# Reading a nanobody interface through its mutations

Our target is a DUF4232 domain-containing protein from Actinomycetaceae.

Target sequence: MLFSSATRSLEERQAILDSVQEREVAAPIAECSPENLDFKIGDHSTTASVGSGWNTQITVTNKGSEPCLTDGSASSVGLVVTSGTYQLVDTTACGDPEDTKPLLIGSGRSWNTTVSWDGNDYQDCNPGDVAAAGTYVMKIKFLDEDKGEITVQLQDVATE

Starting nanobody, numbered sequentially along the chain: EVQLVESGGGLVQPGGSLRLSCAASGFSISSVRGIGWVRRAPGKGEELVAYIEADDGSTWYADSVKGRFTISADISKNTAYLQMNSLRVEDTAVYYCARLDEEDGNDVLRLYWGQGTLVTVSS

In silico complex, binder last:
Amino acid sequence: MLFSSATRSLEERQAILDSVQEREVAAPIAECSPENLDFKIGDHSTTASVGSGWNTQITVTNKGSEPCLTDGSASSVGLVVTSGTYQLVDTTACGDPEDTKPLLIGSGRSWNTTVSWDGNDYQDCNPGDVAAAGTYVMKIKFLDEDKGEITVQLQDVATE
Amino acid sequence: EVQLVESGGGLVQPGGSLRLSCAASGFSISSVRGIGWVRRAPGKGEELVAYIEADDGSTWYADSVKGRFTISADISKNTAYLQMNSLRVEDTAVYYCARLDEEDGNDVLRLYWGQGTLVTVSS
């Protein structure tokens, strides 16, 4: 009789511990999967003045059910600027890969950022001459993927 | 200068315990959204294993460590801790203390982390 109360208490504690261990199921927080991200390009101009550069906001929304990690660094998100077959710059290739910007995006939450070009031609990652008036394509990149293209007309500054 | 300095890593046998410390300087741990611990196992990506909210002390744990790890903070010492019990070989990783902030104008958390402290669980 004396052992039954103590034995039940120990066995009861062990059963609780076993139940907690058996409930280990969920995965750790992972990188955002592309299929769980909604990508939007914000309002933008299709014209710009020579020397003014160009920018737009983008919005990345986690439409998945779990929080996830993404990278908001210059190496992760930016622009490839071209005119015809000539590439002026890929801003993501000019970022320092060690300068990461880890962002945790909760389910249904959004990250907003601006992608921009300063309006210059580039030699490797060094700015050169101001880009001349003409037609340019702004290709938005995120995590090494093309997320859209916008055609922008660069115009000479009006002198009135 | 904003700094996070981790310490307390080392070699331990399976089933053992370690306590990691994260000394913060250049900011108060009570002024950020929270403090967490991120680990990077050899050849793997980052995993957030524990997190404590600065405003109410609420905690979160990854399922892989739940029941074995405990995060805490001592505001007066500006230090966060990770008590790791019942360690397993798969817990072997570099452990980073992470400052989690609200990103201005955004509905996300920005992570900053220190240089890390190595934990090796091996017989």

Every structure and binding outcome here is predicted by a model rather than measured.

## 1. D107Y

After D107Y, in the binder's CDR3, the predicted affinity for the target is lower. The aspartate forms a salt bridge with target R109 and a backbone hydrogen bond with target S110. With tyrosine, the model cannot place the binder reliably, plausibly because the charge pairing is gone. The starting design remains our incumbent, the best so far.

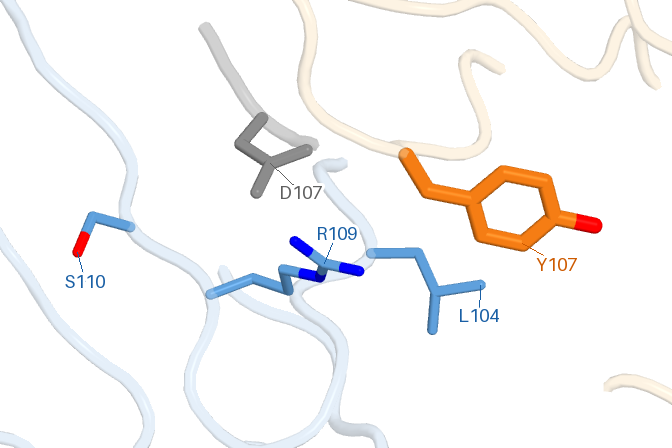
D107Y beside target L104, R109 and S110, with the old side chain gray, the new one orange and the target's residues blue. Dashes in these pictures mark polar contacts in a single prediction; the text counts only contacts that most of the models share.

## 2. N106D

With N106D, the binder is predicted to hold the target less tightly. This CDR3 asparagine rests against target W111 and N112 and hydrogen-bonds to the latter's backbone. Aspartate has nearly the same shape, yet leaves the binder's position uncertain. Perhaps a negative charge suits this spot poorly. We keep the asparagine.

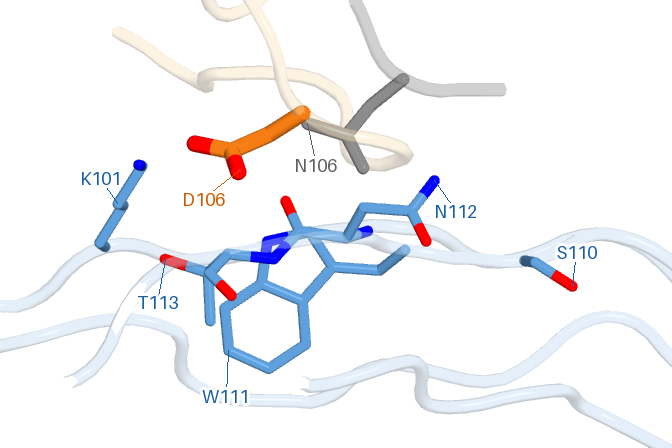
N106D among target S110, W111, N112 and T113.

## 3. N106L/R110K/L111V

Relative to the incumbent, N106L/R110K/L111V makes the nanobody a poorer predicted binder. Beyond N106, this alters CDR3 where it follows a target strand: R110 lies against target K101 and L103, and L111 against target L69, P102, L103 and L104. No dependable complex emerges, and we cannot divide the blame. All three mutations are dropped.

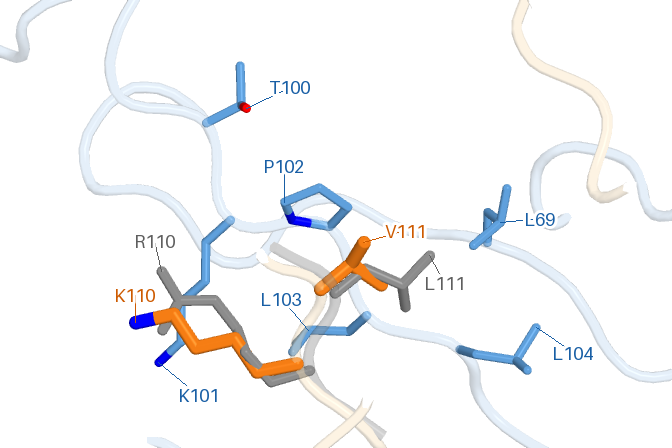
L111V and R110K near target L69 and the stretch from T100 to L104.

## 4. R33Y

After R33Y, in CDR1, the computed affinity is much higher. The arginine has no lasting contact with the target. Tyrosine lies against R13 and L17 on a target helix and hydrogen-bonds to the backbone of R13. The binder also repositions, and its framework L48 gains a backbone hydrogen bond with target I29.

Why might tyrosine fit? Its ring can cover a leucine and the aliphatic stem of an arginine, without bringing another positive charge toward target R13. This candidate becomes the incumbent, so R33Y is carried forward.

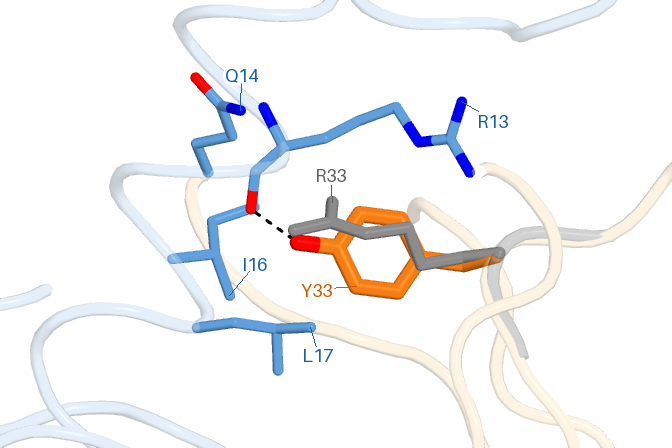
R33Y beside target R13, Q14, I16 and L17.

## 5. V32W/D107Q/R110Q

With V32W/D107Q/R110Q, the modelled binder holds on far less tightly. Binder position 32 makes no steady contact either way, and Q110 still meets target K101 and L103. Q107 stays against target R109 but loses the salt bridge, along with the backbone bond to target S110. As the binder shifts, its L111 reaches target L69 while its L48 loses the bond to target I29. Any of the mutations could contribute, and we keep none.

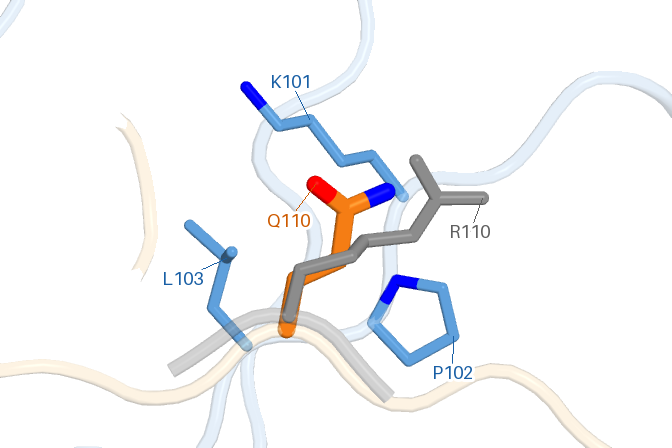
R110Q alongside target K101, P102 and L103.

## 6. D55Y/D107E/R110N

Compared with the incumbent, D55Y/D107E/R110N gives a much poorer binder in the prediction. D55, in CDR2, only grazes target L10 and R13, whereas D107 pairs with target R109 and R110 leans on target K101 and L103. Glutamate preserves the charge at 107, but the candidate has no trustworthy placement, so we cannot see what fails. The incumbent stands.

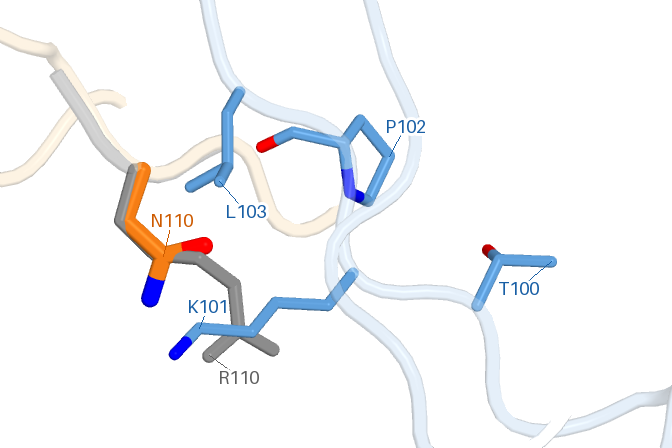
R110N near target T100, K101, P102 and L103.

## 7. N106Y

After N106Y, the expected affinity is about the same. The side chain leaves target W111 and N112 for target R8 and E12, hydrogen-bonding to R8. In the shifted complex, binder W60 meets target V20, binder V108 meets target L103, and binder D107 makes a backbone bond with target G106. The new contacts seem to offset the old, and the incumbent keeps N106.

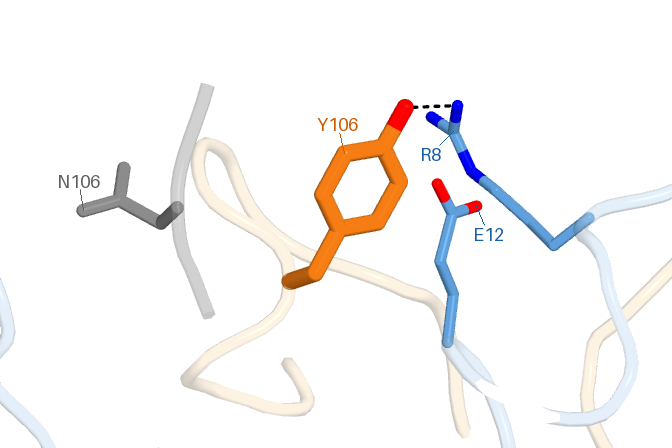
N106Y with target R8 and E12.

## 8. Y51R

With Y51R, the binder is expected to bind far less tightly. This CDR2 tyrosine covers L17 and V20 on the target helix. Arginine finds no stable partner, the binder moves, and its W60 parts from target I29. A flexible, charged side chain is probably a poor substitute for a ring on this hydrophobic patch. Y51 stays.

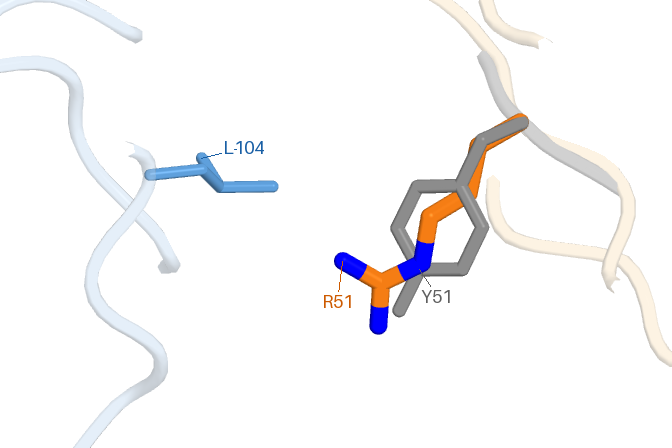
Y51R shown with target L104.

## 9. V32Q

Set against the incumbent, V32Q yields a far poorer predicted binder. Neither residue at this CDR1 position touches the target consistently, so direct contacts do not explain it. The binder shifts, bringing its V108 to target L103 and breaking the bond between its L48 and target I29. Valine may help shape the loop that presents Y33, and we retain it.

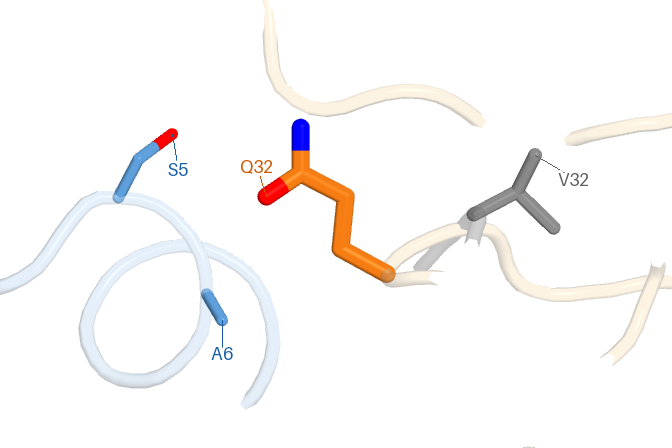
V32Q shown with target S5 and A6.

## 10. T59Y/E102Q/L111V

After T59Y/E102Q/L111V, the modelled affinity is much lower. Position 59, in CDR2, has no regular partner before or after. In CDR3, E102 rests on target R8 and forms a salt bridge with target R13, while glutamine merely brushes target R8 and E12. V111 preserves the contact and backbone bond with target P102, but the binder moves and loses its L48 bond to target I29. The missing salt bridge is one suspect, though nothing isolates it. We discard the set.

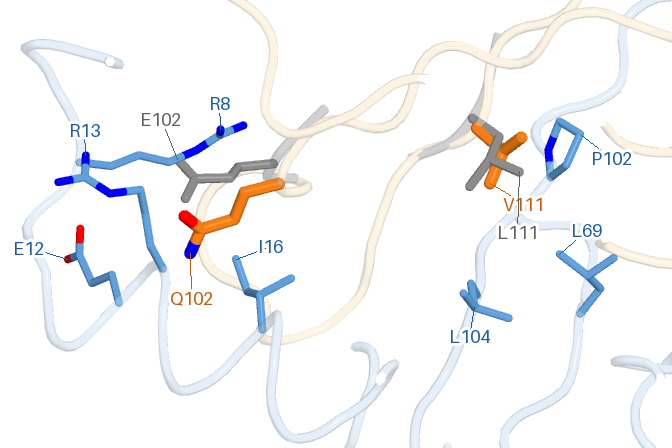
L111V and E102Q with target R8, E12, R13, L69, P102 and L104.

## 11. S31H/N106W/L111I

With S31H/N106W/L111I, predicted binding is far weaker. In the incumbent, S31 of CDR1 skims target S5, N106 sits against target W111 and N112, and L111 bonds to the backbone of target P102. The candidate settles into no convincing arrangement, so we cannot tell whether added bulk or altered branching is responsible. Nothing carries forward from it.

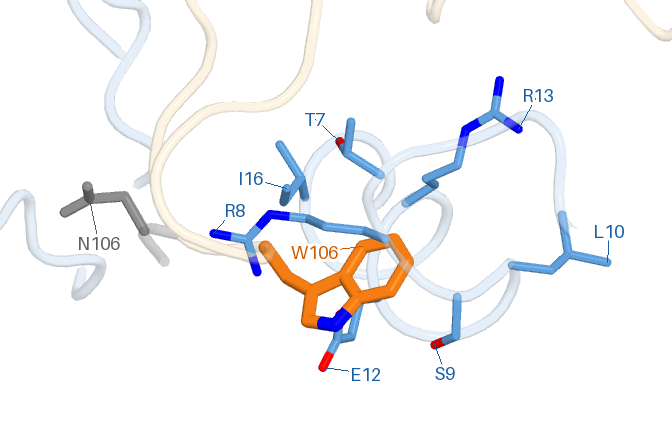
N106W with target R8, L10, E12, R13 and I16.

## 12. L111I

Relative to the incumbent, L111I alone makes a much poorer binder in the model. Leucine touches target P102 and shares a backbone hydrogen bond with it; with isoleucine, the binding mode becomes uncertain. These side chains are isomers, so shape is the likely issue: branching next to the backbone may spoil the fit. This mutation could be enough to explain the previous candidate, too. We keep leucine.

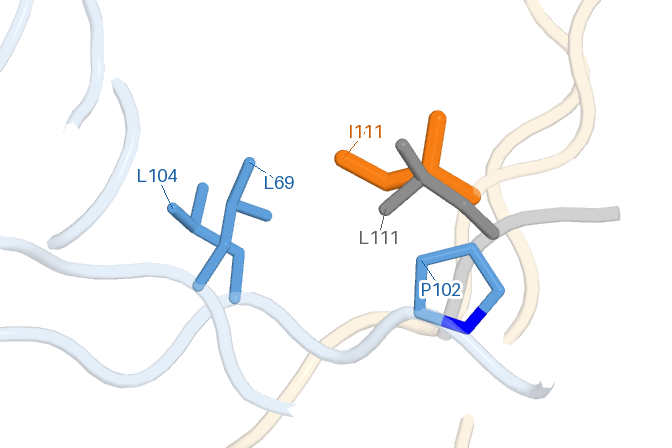
L111I near target L69, P102 and L104.

## 13. Y33G/T59V/R110E

After Y33G/T59V/R110E, the predicted affinity falls sharply. Glycine removes the ring that covers target R13 and L17, while binder T59 has no steady contact to lose. You might expect glutamate at 110 to suit nearby target K101, but the complex is too uncertain to show a pairing, and losing Y33 could mask any benefit. The incumbent is unchanged.

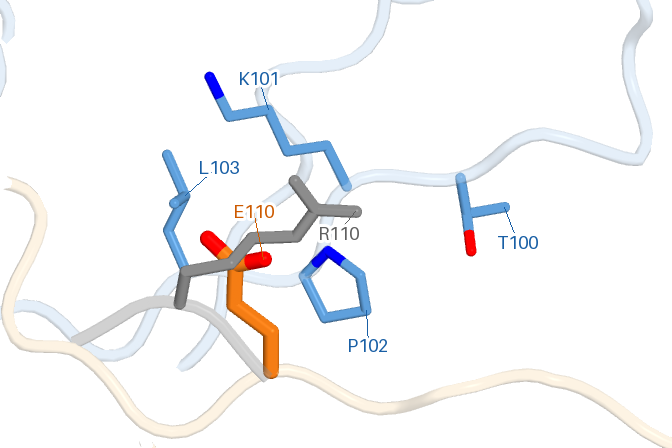
R110E beside target T100, K101, P102 and L103.

## 14. Y33L

With Y33L, the binder is computed to bind much less tightly. Leucine still touches target R13 and L17, but its side chain cannot hydrogen-bond to the R13 backbone. Farther away, target I29 loses its bond with binder L48 and its contact with binder W60. Hydrophobic contact alone seems insufficient here; the hydroxyl, the ring or both may matter. Tyrosine stays.

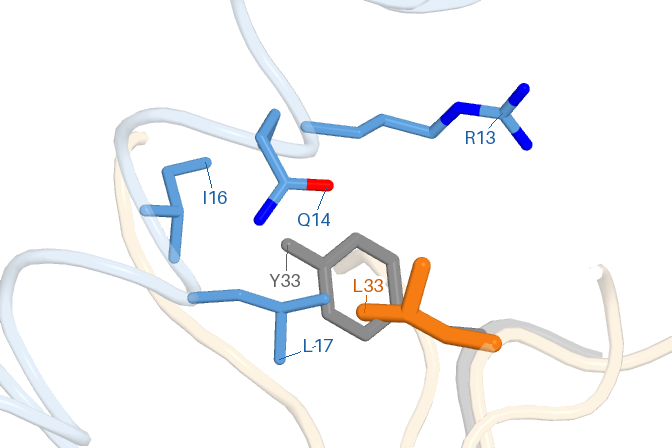
Y33L against target R13, Q14, I16 and L17.

## 15. E103K

Next to the incumbent, E103K makes the nanobody a far poorer predicted binder. This CDR3 glutamate forms a salt bridge with target K101, and with lysine the model finds no reliable docking. Charge reversal probably turns attraction into repulsion, particularly with binder R110 already close to that target lysine. We retain E103.

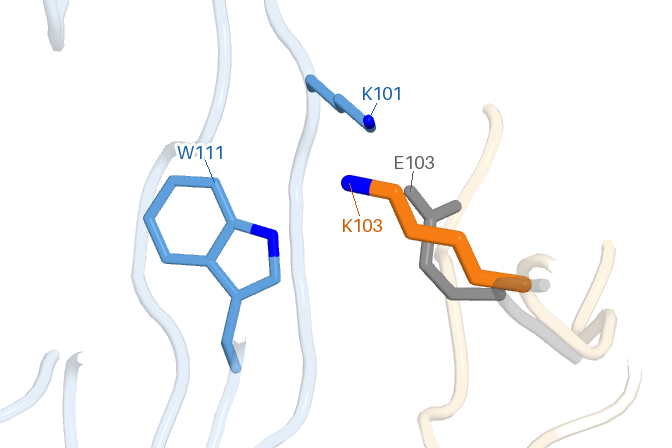
E103K with target K101 and W111.

## 16. V108P/L109F/L111D

After V108P/L109F/L111D, the expected affinity is far lower. Binder V108 nestles against target I105 and W111, L109 against target I16 and L104, and L111 against target P102, with both leucines making backbone hydrogen bonds. Proline constrains the backbone, phenylalanine adds bulk and aspartate adds charge. Any might disrupt this strand pairing, but we have no credible complex to inspect. We reject them together.

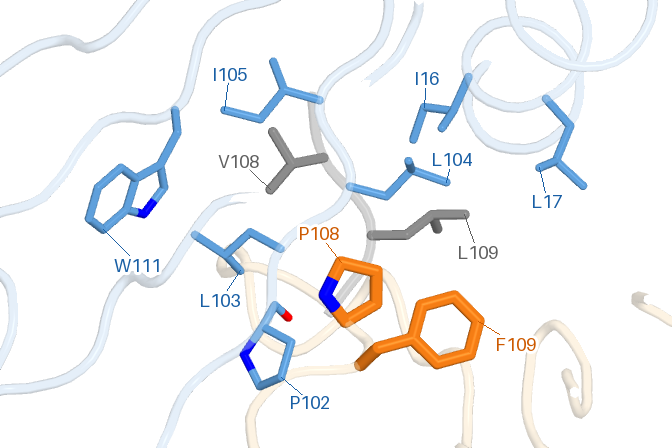
L109F and V108P among target I16, L17, L104, I105 and W111.

## 17. N106F/L109V/R110S

With N106F/L109V/R110S, the binder is predicted to grip much less tightly. Phenylalanine lacks the polar group that bonds to target N112, valine shortens the side chain reaching target I16 and L104, and serine offers less surface to target K101 and L103. The binder's placement is unresolved, so these remain possible causes only. The incumbent holds.

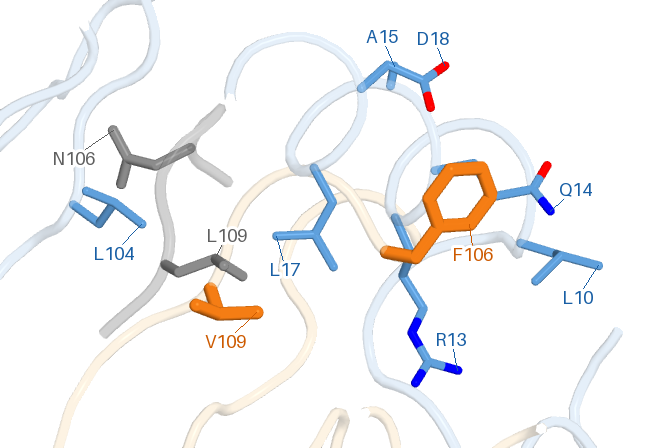
N106F and L109V with target L10, R13, Q14, L17 and L104.

## 18. E53R/E102P/D104E

Relative to the incumbent, E53R/E102P/D104E makes the nanobody a better predicted binder. In CDR2, R53 preserves the contact with target L17 and the hydrogen bond to target Q21, and adds a salt bridge with target D18. In CDR3, P102 stays against target R8 but gives up the bridge to target R13, and position 104 has no steady partner either way.

Elsewhere, binder Y33 gains a bond to the backbone of target Q14, binder E47 meets target A30, and binder Y51 meets target Q21. The new charge pair is an appealing explanation, but no candidate tests it alone. All three mutations are kept.

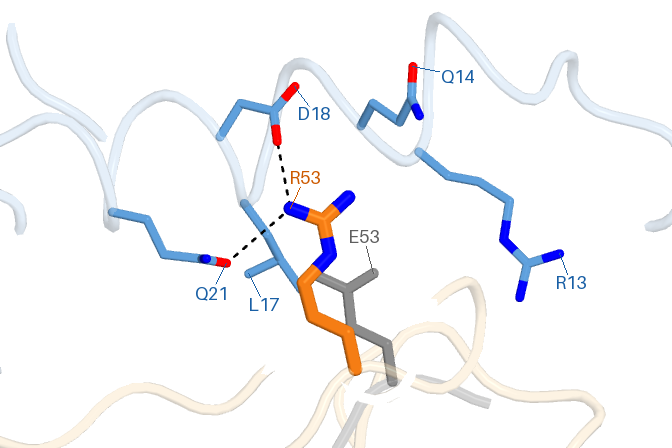
E53R beside target R13, Q14, L17, D18 and Q21.

## What this target wants

The best design overall is R33Y/E53R/E102P/D104E, predicted to bind far better than the start, with a confidently modelled interface.

Final sequence: EVQLVESGGGLVQPGGSLRLSCAASGFSISSVYGIGWVRRAPGKGEELVAYIRADDGSTWYADSVKGRFTISADISKNTAYLQMNSLRVEDTAVYYCARLDPEEGNDVLRLYWGQGTLVTVSS

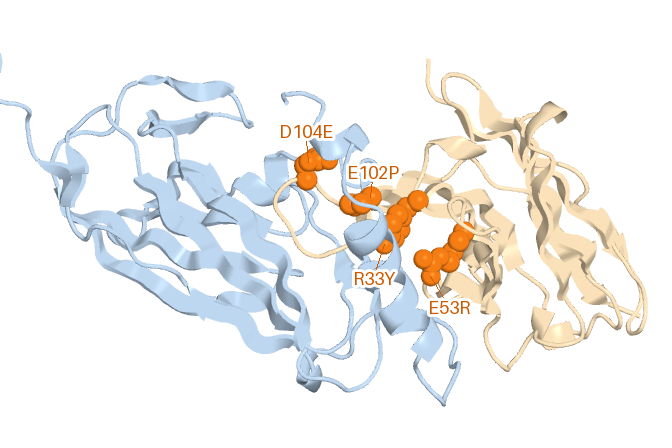
The whole final complex, with the target pale blue, the binder pale orange and side chains that differ from the start as orange spheres.

Along the target helix, the predictions favor tyrosines at binder positions 33 and 51, which combine hydrophobic cover around target L17 with hydrogen bonds. Arginine at 53 complements target D18, although its support, like that for proline at 102, comes only from a combined change.

Along the target strands, they favor a CDR3 with acidic residues at 103 and 107, facing target K101 and R109. Hydrophobic V108, L109 and L111 follow, with the leucines pairing backbones with target L104 and P102. Binder position 106 accepts asparagine or tyrosine, through different contacts. Binder E47, L48, W60, A62 and D63 hold the target loop from A26 to A30, though no candidate tests alternatives there.

The predictions argue against arginine or leucine at binder position 33, arginine at 51, lysine at 103, aspartate at 106 and tyrosine at 107. They also favor leaving binder V32 and L111 alone: even a residue with no steady target contact, or a swap between isomers, can cost a great deal of predicted affinity.